The target is a C-type lysozyme inhibitor domain-containing protein from Alphaproteobacteria: MSPKLPAALAALLLATAGAHAAQSSLQLELSSESGDFERHTIHYDCGTETPISVNYINAAPNFLALVPVADQPQPLIFTAVISASGVRYASGQWIWWSKGADASLYDETLDADAEPVLTCTEVNNTP

The starting binder is a nanobody, numbered sequentially along its chain: EVQLLESGGGEVQPGGSLRLSCAASGFTISDSLLSWYRQAPGKQREWVSVISVIGMTRYAESVKGRFTISRDNAKNTLYLQMSSLRAEDTAVYYCTSLDSPGPYPRDETQYWGQGTLVTVKP

Backbone model:
Amino acid sequence: MSPKLPAALAALLLATAGAHAAQSSLQLELSSESGDFERHTIHYDCGTETPISVNYINAAPNFLALVPVADQPQPLIFTAVISASGVRYASGQWIWWSKGADASLYDETLDADAEPVLTCTEVNNTP
Amino acid sequence: EVQLLESGGGEVQPGGSLRLSCAASGFTISDSLLSWYRQAPGKQREWVSVISVIGMTRYAESVKGRFTISRDNAKNTLYLQMSSLRAEDTAVYYCTSLDSPGPYPRDETQYWGQGTLVTVKP
């Protein structure tokens, strides 16, 4: 006889054995020290079959762009960095550069003089 | 034509405050990296502060906590609020704008104002 009815405690382990699938999710809460944050979606014509949608989040000091990049299963998170003009966002090897209604995607594994991988213009409904 | 015009300089006692303005014309400051530089008599021009398109700011260590860079896109104007002024802040202050055809530092054009004199009495 075992005083360790650990078989009952092993049943507790069985109750917690619900393994997650190979996928997890995370929720991130952001706030802005300067007041309300801004969140807006811009649709770009990049010469692709369909426009791409970029989500911009401005919640100082956090400035993000969620950019769909080809062959990625979900948009990549880009973070703003210093640029001479426009806004330069970085994610791994990628640079998303926005200025006015235009934006471009650069691959930093290419030569410094390489053309952007995508050249985009905001889709505008204004006549 | 791109033009930058500083104003708001003058004489002030130590510990005093001034607000510098830089009115831009010929371009929209909302798409430009904007900076303040200064040049004291007999010294090299030195960087003071920068503000990016999305409002990210940085300051030289010598002015951090005393100076505040800001802008008003509707007035197309850059500002530098200076407080707790010291004699070593005496200089001609310049605003600058940087423009580029891409995200990298090539073919950049830097525009300068004429400068405004700030004198902090010893």

All structures and effects on binding described here are computed predictions, not laboratory measurements.

Trial 1. Binder Ile54 rests against target Phe63 and Val87, and binder Glu108 against target Ala84. Does I54V+E108V send binding up, down, or leave it flat?

Prediction: Sharply down, with no reliable placement on the target. The shorter valine may cover the hydrophobic Phe63 patch less well, though either replacement could be responsible.

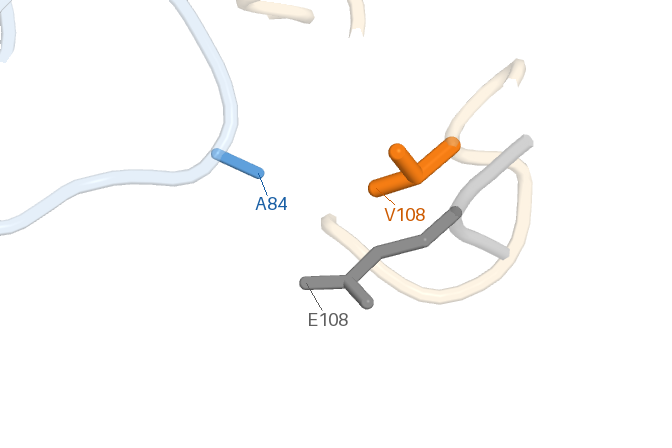
E108V near target Ala84, overlaid on the parent's pose, with the old side chain gray, the new one orange and target residues blue. The close-ups each come from a single predicted structure, whose polar contacts are dashed; the text follows the consensus of the predictions, so the two can differ.

Trial 2. Binder Asp31 contacts target Gly86 and Lys99, Met56 meets target Phe63, and Pro103 nestles among target Arg88, Ile95, Trp97 and Tyr106. Is D31Y+M56Y+P103Y affinity-enhancing, affinity-reducing, or affinity-neutral?

Prediction: Strongly affinity-reducing, and the new contacts are uncertain. Three tyrosines may be too bulky for these sites.

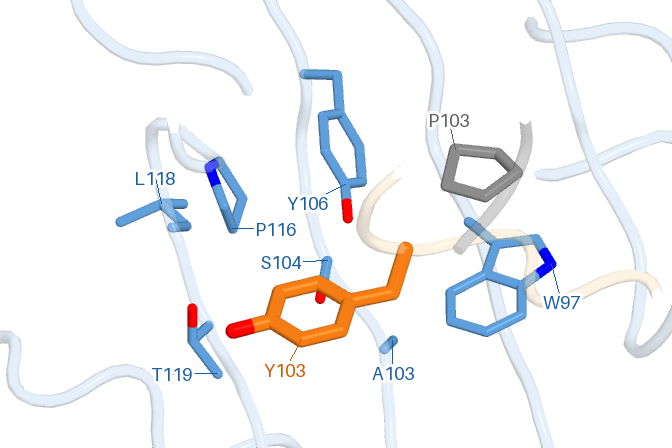
P103Y on the parent's pose, near target Trp97 and Tyr106.

Trial 3. In the binder's CDR3 loop, Ser100 hydrogen-bonds through its backbone to target Ser85, Pro101 grazes target Trp97, and Pro103 lies against that same ring. Does the binder attach better after S100Y+P101G+P103I?

Prediction: No, far less well, without a dependable pose. Losing both prolines probably loosens the loop.

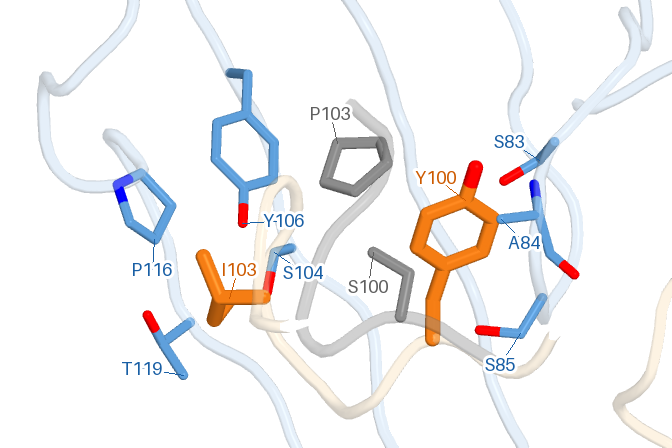
P103I and S100Y on the parent's pose, near target Ser85 and Tyr106.

Trial 4. Binder Asp31 and Ser100 make backbone hydrogen bonds to target Gly86 and Ser85, respectively. Is binding up, down, or flat with D31I+S100N?

Prediction: Far down, with no settled pose. Backbone bonds can survive a replacement, but these side chains may hinder the close approach they require.

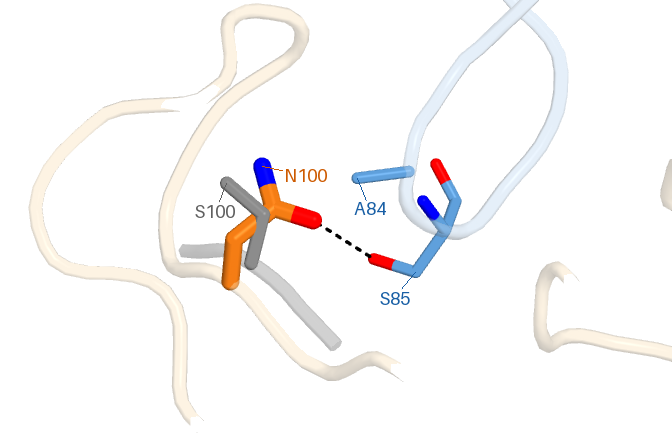
S100N beside target Ala84 and Ser85.

Trial 5. Binder Leu33 covers target Ile82 and Ala84, while binder Tyr104 lies against target Arg88 and Tyr106 and hydrogen-bonds to target Glu108. How would you categorise L33Y+Y104M?

Prediction: Affinity-reducing, with uncertain geometry. Methionine offers neither tyrosine's ring nor its hydroxyl, which may account for part of the loss.

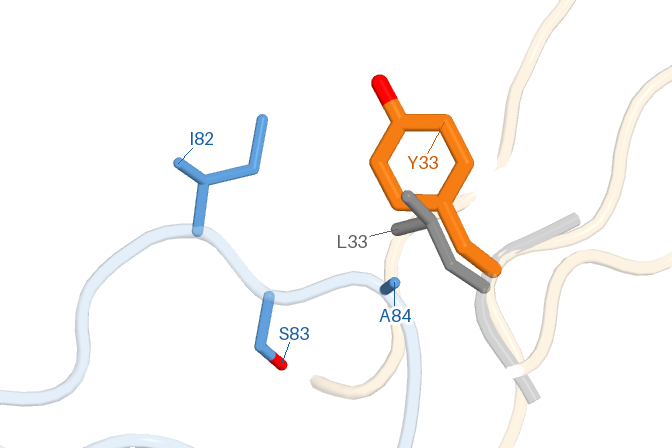
L33Y beside target Ile82, Ser83 and Ala84.

Trial 6. Binder Ser52 brushes target Ile82, and binder Ser100 bonds to target Ser85. Does S52M+S100I improve attachment?

Prediction: No, attachment is much poorer, and no clear pose emerges. A branched isoleucine may crowd the target loop around Ser85, although the methionine's share is unknown.

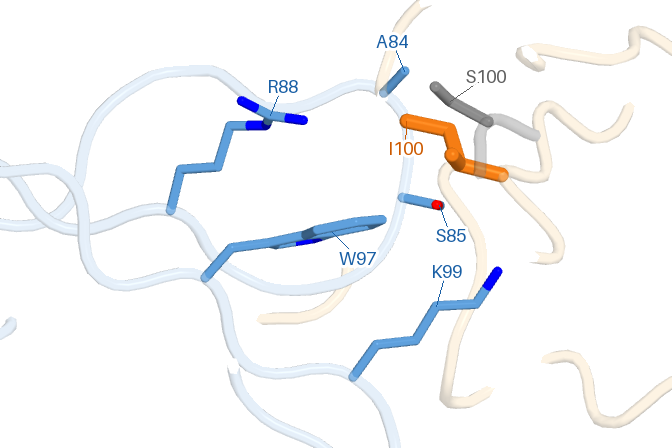
S100I among target Ser85, Trp97 and Lys99.

Trial 7. Binder Pro103 and Tyr104 together cover target Arg88, Ile95, Trp97 and Tyr106. Which way does P103E+Y104I move binding, if at all?

Prediction: Steeply down, leaving the contacts unresolved. Burying a charge against this largely aromatic surface while removing a ring is probably costly.

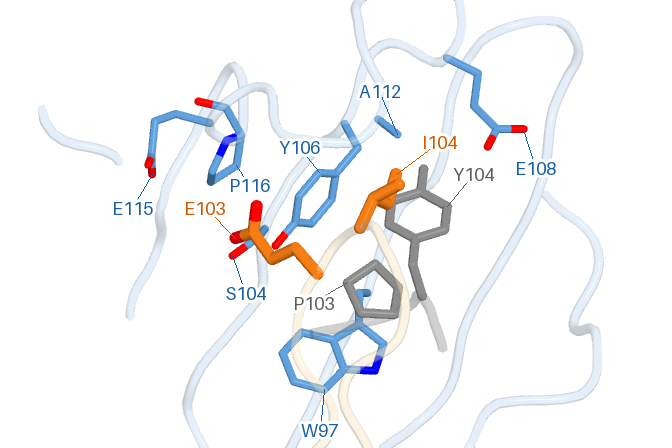
P103E and Y104I on the parent's pose, near target Trp97, Tyr106 and Glu108.

Trial 8. Binder Ser100 bonds to target Ser85, Pro103 sits against target Trp97 and its neighbours, and Arg106 hydrogen-bonds to the backbone of target Ala112. Does S100G+P103I+R106Q enhance affinity, reduce it, or neither?

Prediction: It greatly reduces affinity, and no trustworthy pose remains. Adding glycine and removing proline may leave CDR3 too flexible.

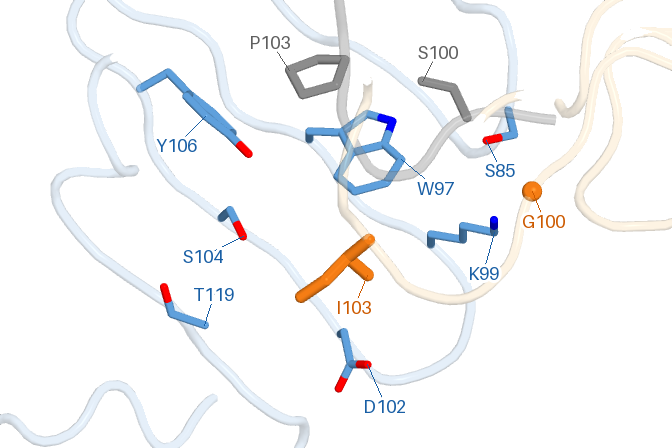
P103I and S100G on the parent's pose, near target Ser85, Trp97 and Tyr106.

Trial 9. Binder Val53 leans on target Gly86 and Val87, and binder Pro103 on the target's Trp97 patch. Is attachment better after V53A+P103D?

Prediction: No, it is weaker, with the placement in doubt. Both replacements remove nonpolar surface, and aspartate may be hard to bury even near target Arg88.

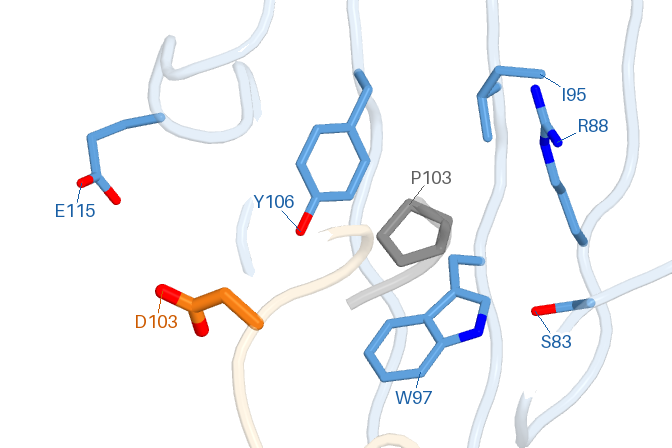
P103D on the parent's pose, near target Arg88, Ile95, Trp97 and Tyr106.

Trial 10. Binder Thr28 in CDR1 and Arg58 in CDR2 make no consistent contact with the target. Is binding up, down, or flat with T28S+R58E?

Prediction: Up, and this variant becomes the parent. Binder Ser28 still lacks a steady contact, Glu58 lightly touches target Ile82, and binder Met56 gains packing against target Ala80 and Val81. The charge reversal may let CDR2 settle closer, but neither replacement is tested alone.

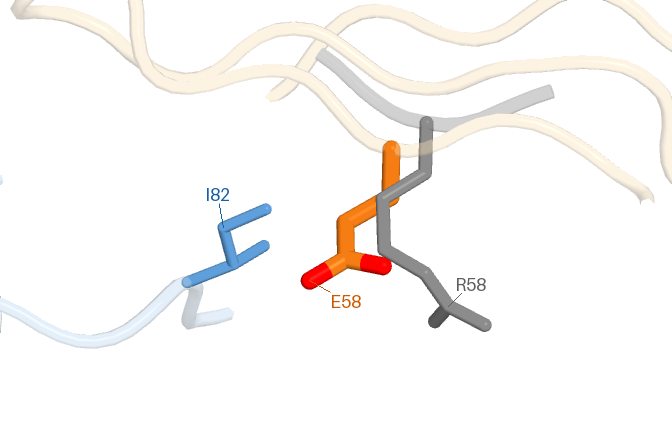
R58E beside target Ile82.

Trial 11. Binder Asp31 now contacts target Gly86, Lys99 and Gly100, Leu98 rests on target Ala84, and Gly102 skims target Trp97. Which affinity category fits D31A+L98G+G102S?

Prediction: Strongly affinity-reducing, with no convincing pose. Trimming the aspartate and leucine plausibly removes support on the target's loops.

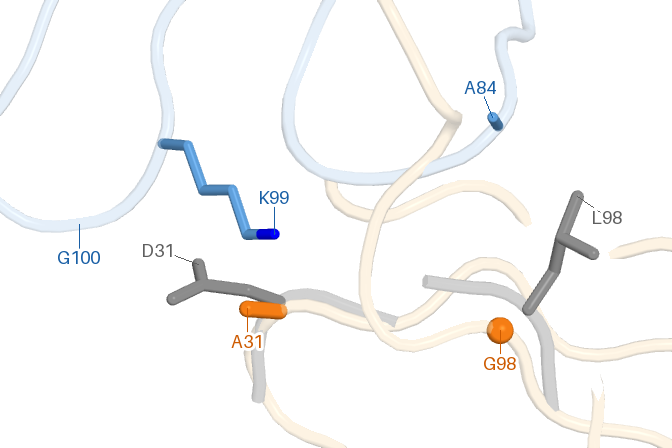
D31A and L98G on the parent's pose, near target Ala84, Lys99 and Gly100.

Trial 12. Binder Ser32 makes only light contact with target Ala84, as Ser52 does with target Ile82 and Arg106 with target Ala112 and Asp113. Does the binder attach better after S32L+S52I+R106K?

Prediction: Yes, far better, making this the new parent. Binder Ile52 packs against target Ile82 and Val87, Lys106 forms a salt bridge with target Asp113, and Leu32 just brushes target Ser85. Binder Ser100 gains a hydrogen bond to the target's Ser85 backbone, while binder Asp31, Val53 and Met56 lose contact with target Gly100, Val87 and Val81, respectively. The hydrophobic packing and charge pairing likely outweigh those losses, though their contributions cannot be separated.

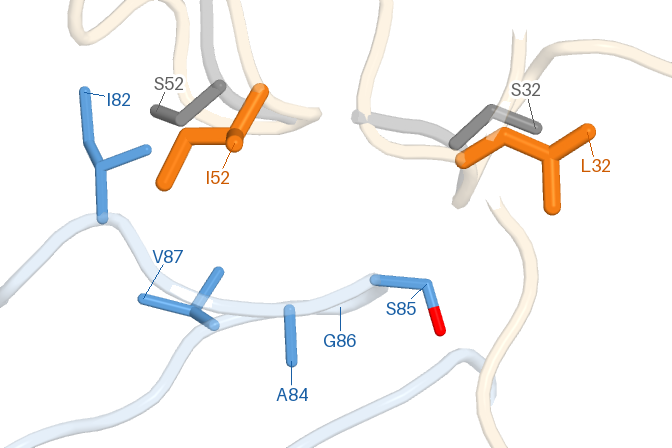
S52I and S32L among target Ile82, Ala84, Ser85 and Val87.

Trial 13. Binder Leu32 grazes target Ser85, Leu33 covers target Ser83 and Ala84, and Ile52 spans target Ile82 and Val87. Does binding rise, fall, or hold with L32Y+L33G+I52A?

Prediction: It falls sharply, and the pose becomes unreliable. Glycine and alanine probably leave gaps where larger aliphatic side chains meet the target.

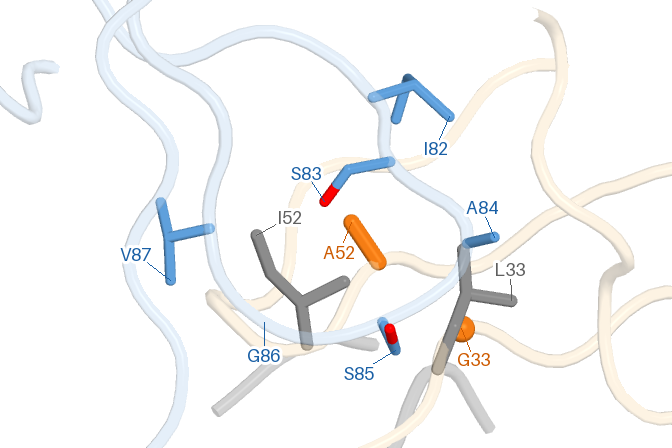
L33G and I52A along target Ile82 to Val87.

Trial 14. Binder Ile54 touches target Phe63 and Val87, Asp99 forms a salt bridge with target Lys99, and binder Glu108 has no steady partner. How would you categorise I54A+D99E+E108L?

Prediction: Heavily affinity-reducing, with the new contacts unclear. Alanine likely underfills the hydrophobic patch, and glutamate keeps the charge but may misplace it.

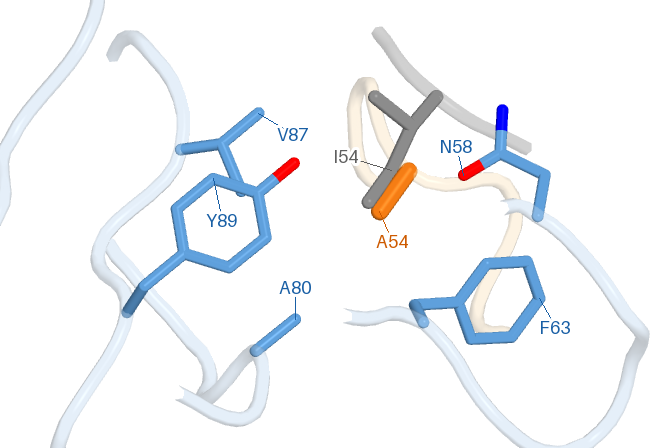
I54A near target Phe63, Val87 and Tyr89.

Trial 15. Binder Ser100 hydrogen-bonds with target Ser85 and Lys99, while binder Gly102 lightly touches target Ala84, Trp97 and Tyr106. Does S100F+G102V give better attachment?

Prediction: No, much worse, with no secure placement. Phenylalanine lacks serine's hydroxyl, and both larger residues may crowd this stretch of CDR3.

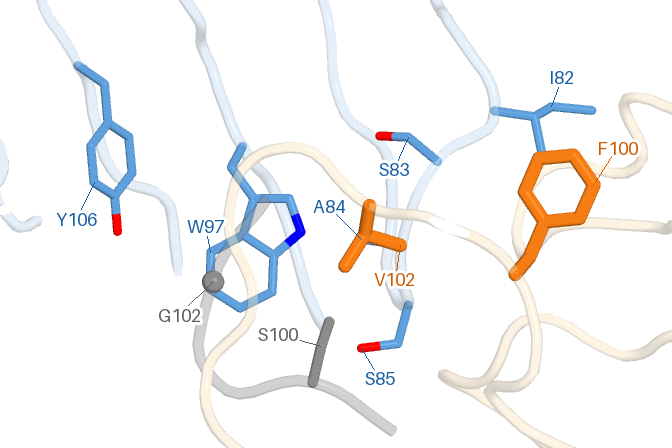
S100F and G102V on the parent's pose, near target Ala84, Ser85 and Trp97.

Trial 16. Binder Val53 sits on target Gly86, Leu98 skims target Ser85, and Asp99 pairs with target Lys99. Is binding up, down, or flat after V53N+L98G+D99I?

Prediction: Far down, with the geometry unresolved. Isoleucine cannot form the salt bridge, a plausible cost alongside reduced nonpolar contact at the other positions.

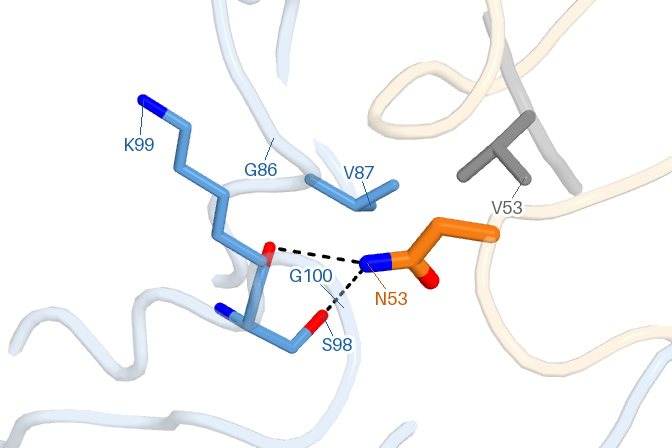
V53N near target Gly86, Val87 and Lys99.

Trial 17. Binder Leu32 brushes target Ser85, and binder Ile54 lies against target Phe63 and Val87. Is L32N+I54V affinity-enhancing, affinity-reducing, or affinity-neutral?

Prediction: Strongly affinity-reducing. Val54 keeps the same partners, and Asn32 grazes target Ala84 and Ser85. Binder Leu33, Val53 and Leu98 gain contacts, but binder Val50 and Met56 lose target Ile82, and Ile52 loses target Val87. This suggests that CDR2 shifts into a poorer hydrophobic fit.

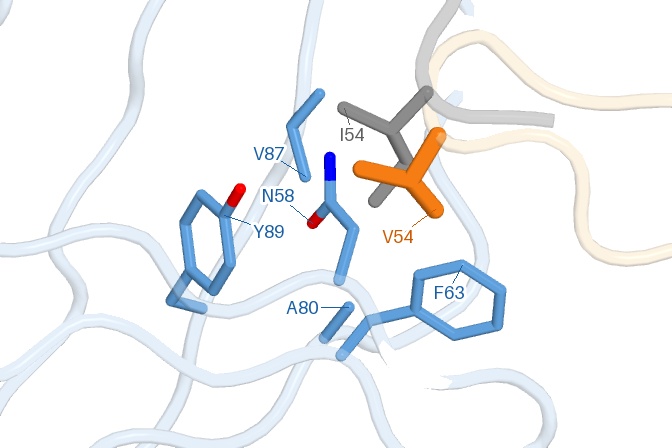
I54V near target Phe63, Ala80 and Val87.

Trial 18. Binder Leu33 rests on target Ser83 and Ala84, and binder Gly102 skims target Ala84, Trp97 and Tyr106. Does the binder attach better after L33S+G102F?

Prediction: No, far less well. Ser33 hydrogen-bonds to the target backbone at Ser83 and Ala84, and binder Leu98 gains packing on the latter, but Phe102 finds no steady partner. Binder Ile52 loses target Val87, Met56 loses target Ile82, and Ser100 loses its bond to the target's Ser85 backbone. The new polar contacts apparently cannot compensate.

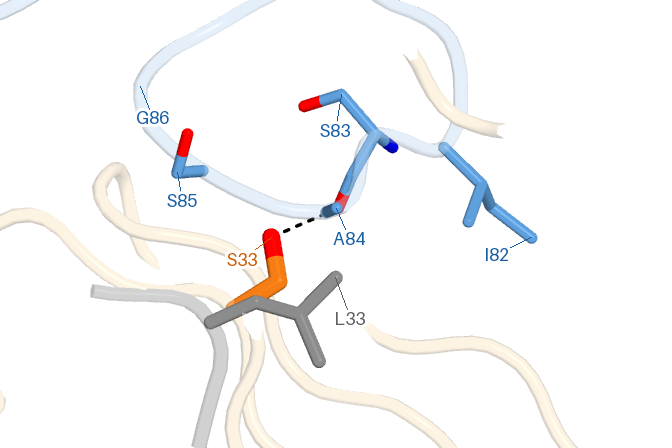
L33S beside target Ile82, Ser83 and Ala84.

The best design comes from trial 12 and carries T28S+S32L+S52I+R58E+R106K. It is predicted to bind far better than the start, with moderate confidence in its interface: EVQLLESGGGEVQPGGSLRLSCAASGFSISDLLLSWYRQAPGKQREWVSVIIVIGMTEYAESVKGRFTISRDNAKNTLYLQMSSLRAEDTAVYYCTSLDSPGPYPKDETQYWGQGTLVTVKP

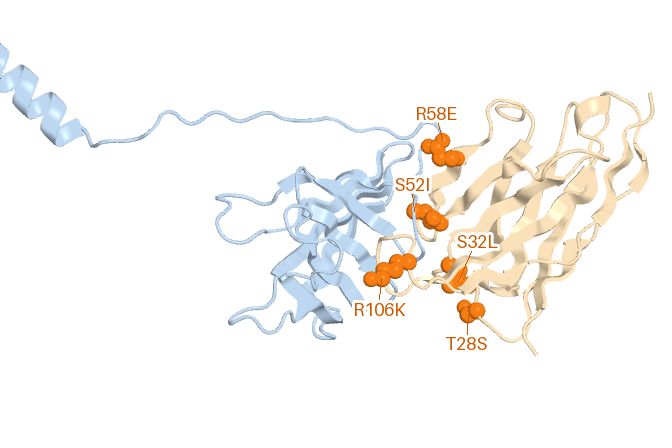
The final complex, with the target pale blue, the binder pale orange and side chains that differ from the start as orange spheres.

The predictions favor a binder that embraces the target's Ile82 to Val87 stretch. On one side, they favor hydrophobic binder residues: Leu33 against target Ser83 and Ala84, and Val50, Ile52, Val53, Ile54 and Met56 across target Phe63, Ile82, Gly86 and Val87. Binder Asp31 adds a backbone hydrogen bond to target Gly86.

In CDR3, they favor a small, hydrogen-bonding Ser100 at target Ser85, a compact Gly102, and the rings of Pro103 and Tyr104 over the patch around target Arg88, Trp97 and Tyr106. Complementary charges flank these contacts, pairing binder Asp99 with target Lys99 and binder Lys106 with target Asp113.

The predictions discourage shrinking binder Leu33, Ile52 or Ile54, enlarging Gly102, and replacing Asp31, Asp99, Ser100, Pro103 or Tyr104. Because every trial combines replacements, these individual preferences remain inferences. The predicted gains come from changing positions with little or no target contact while keeping the established anchors.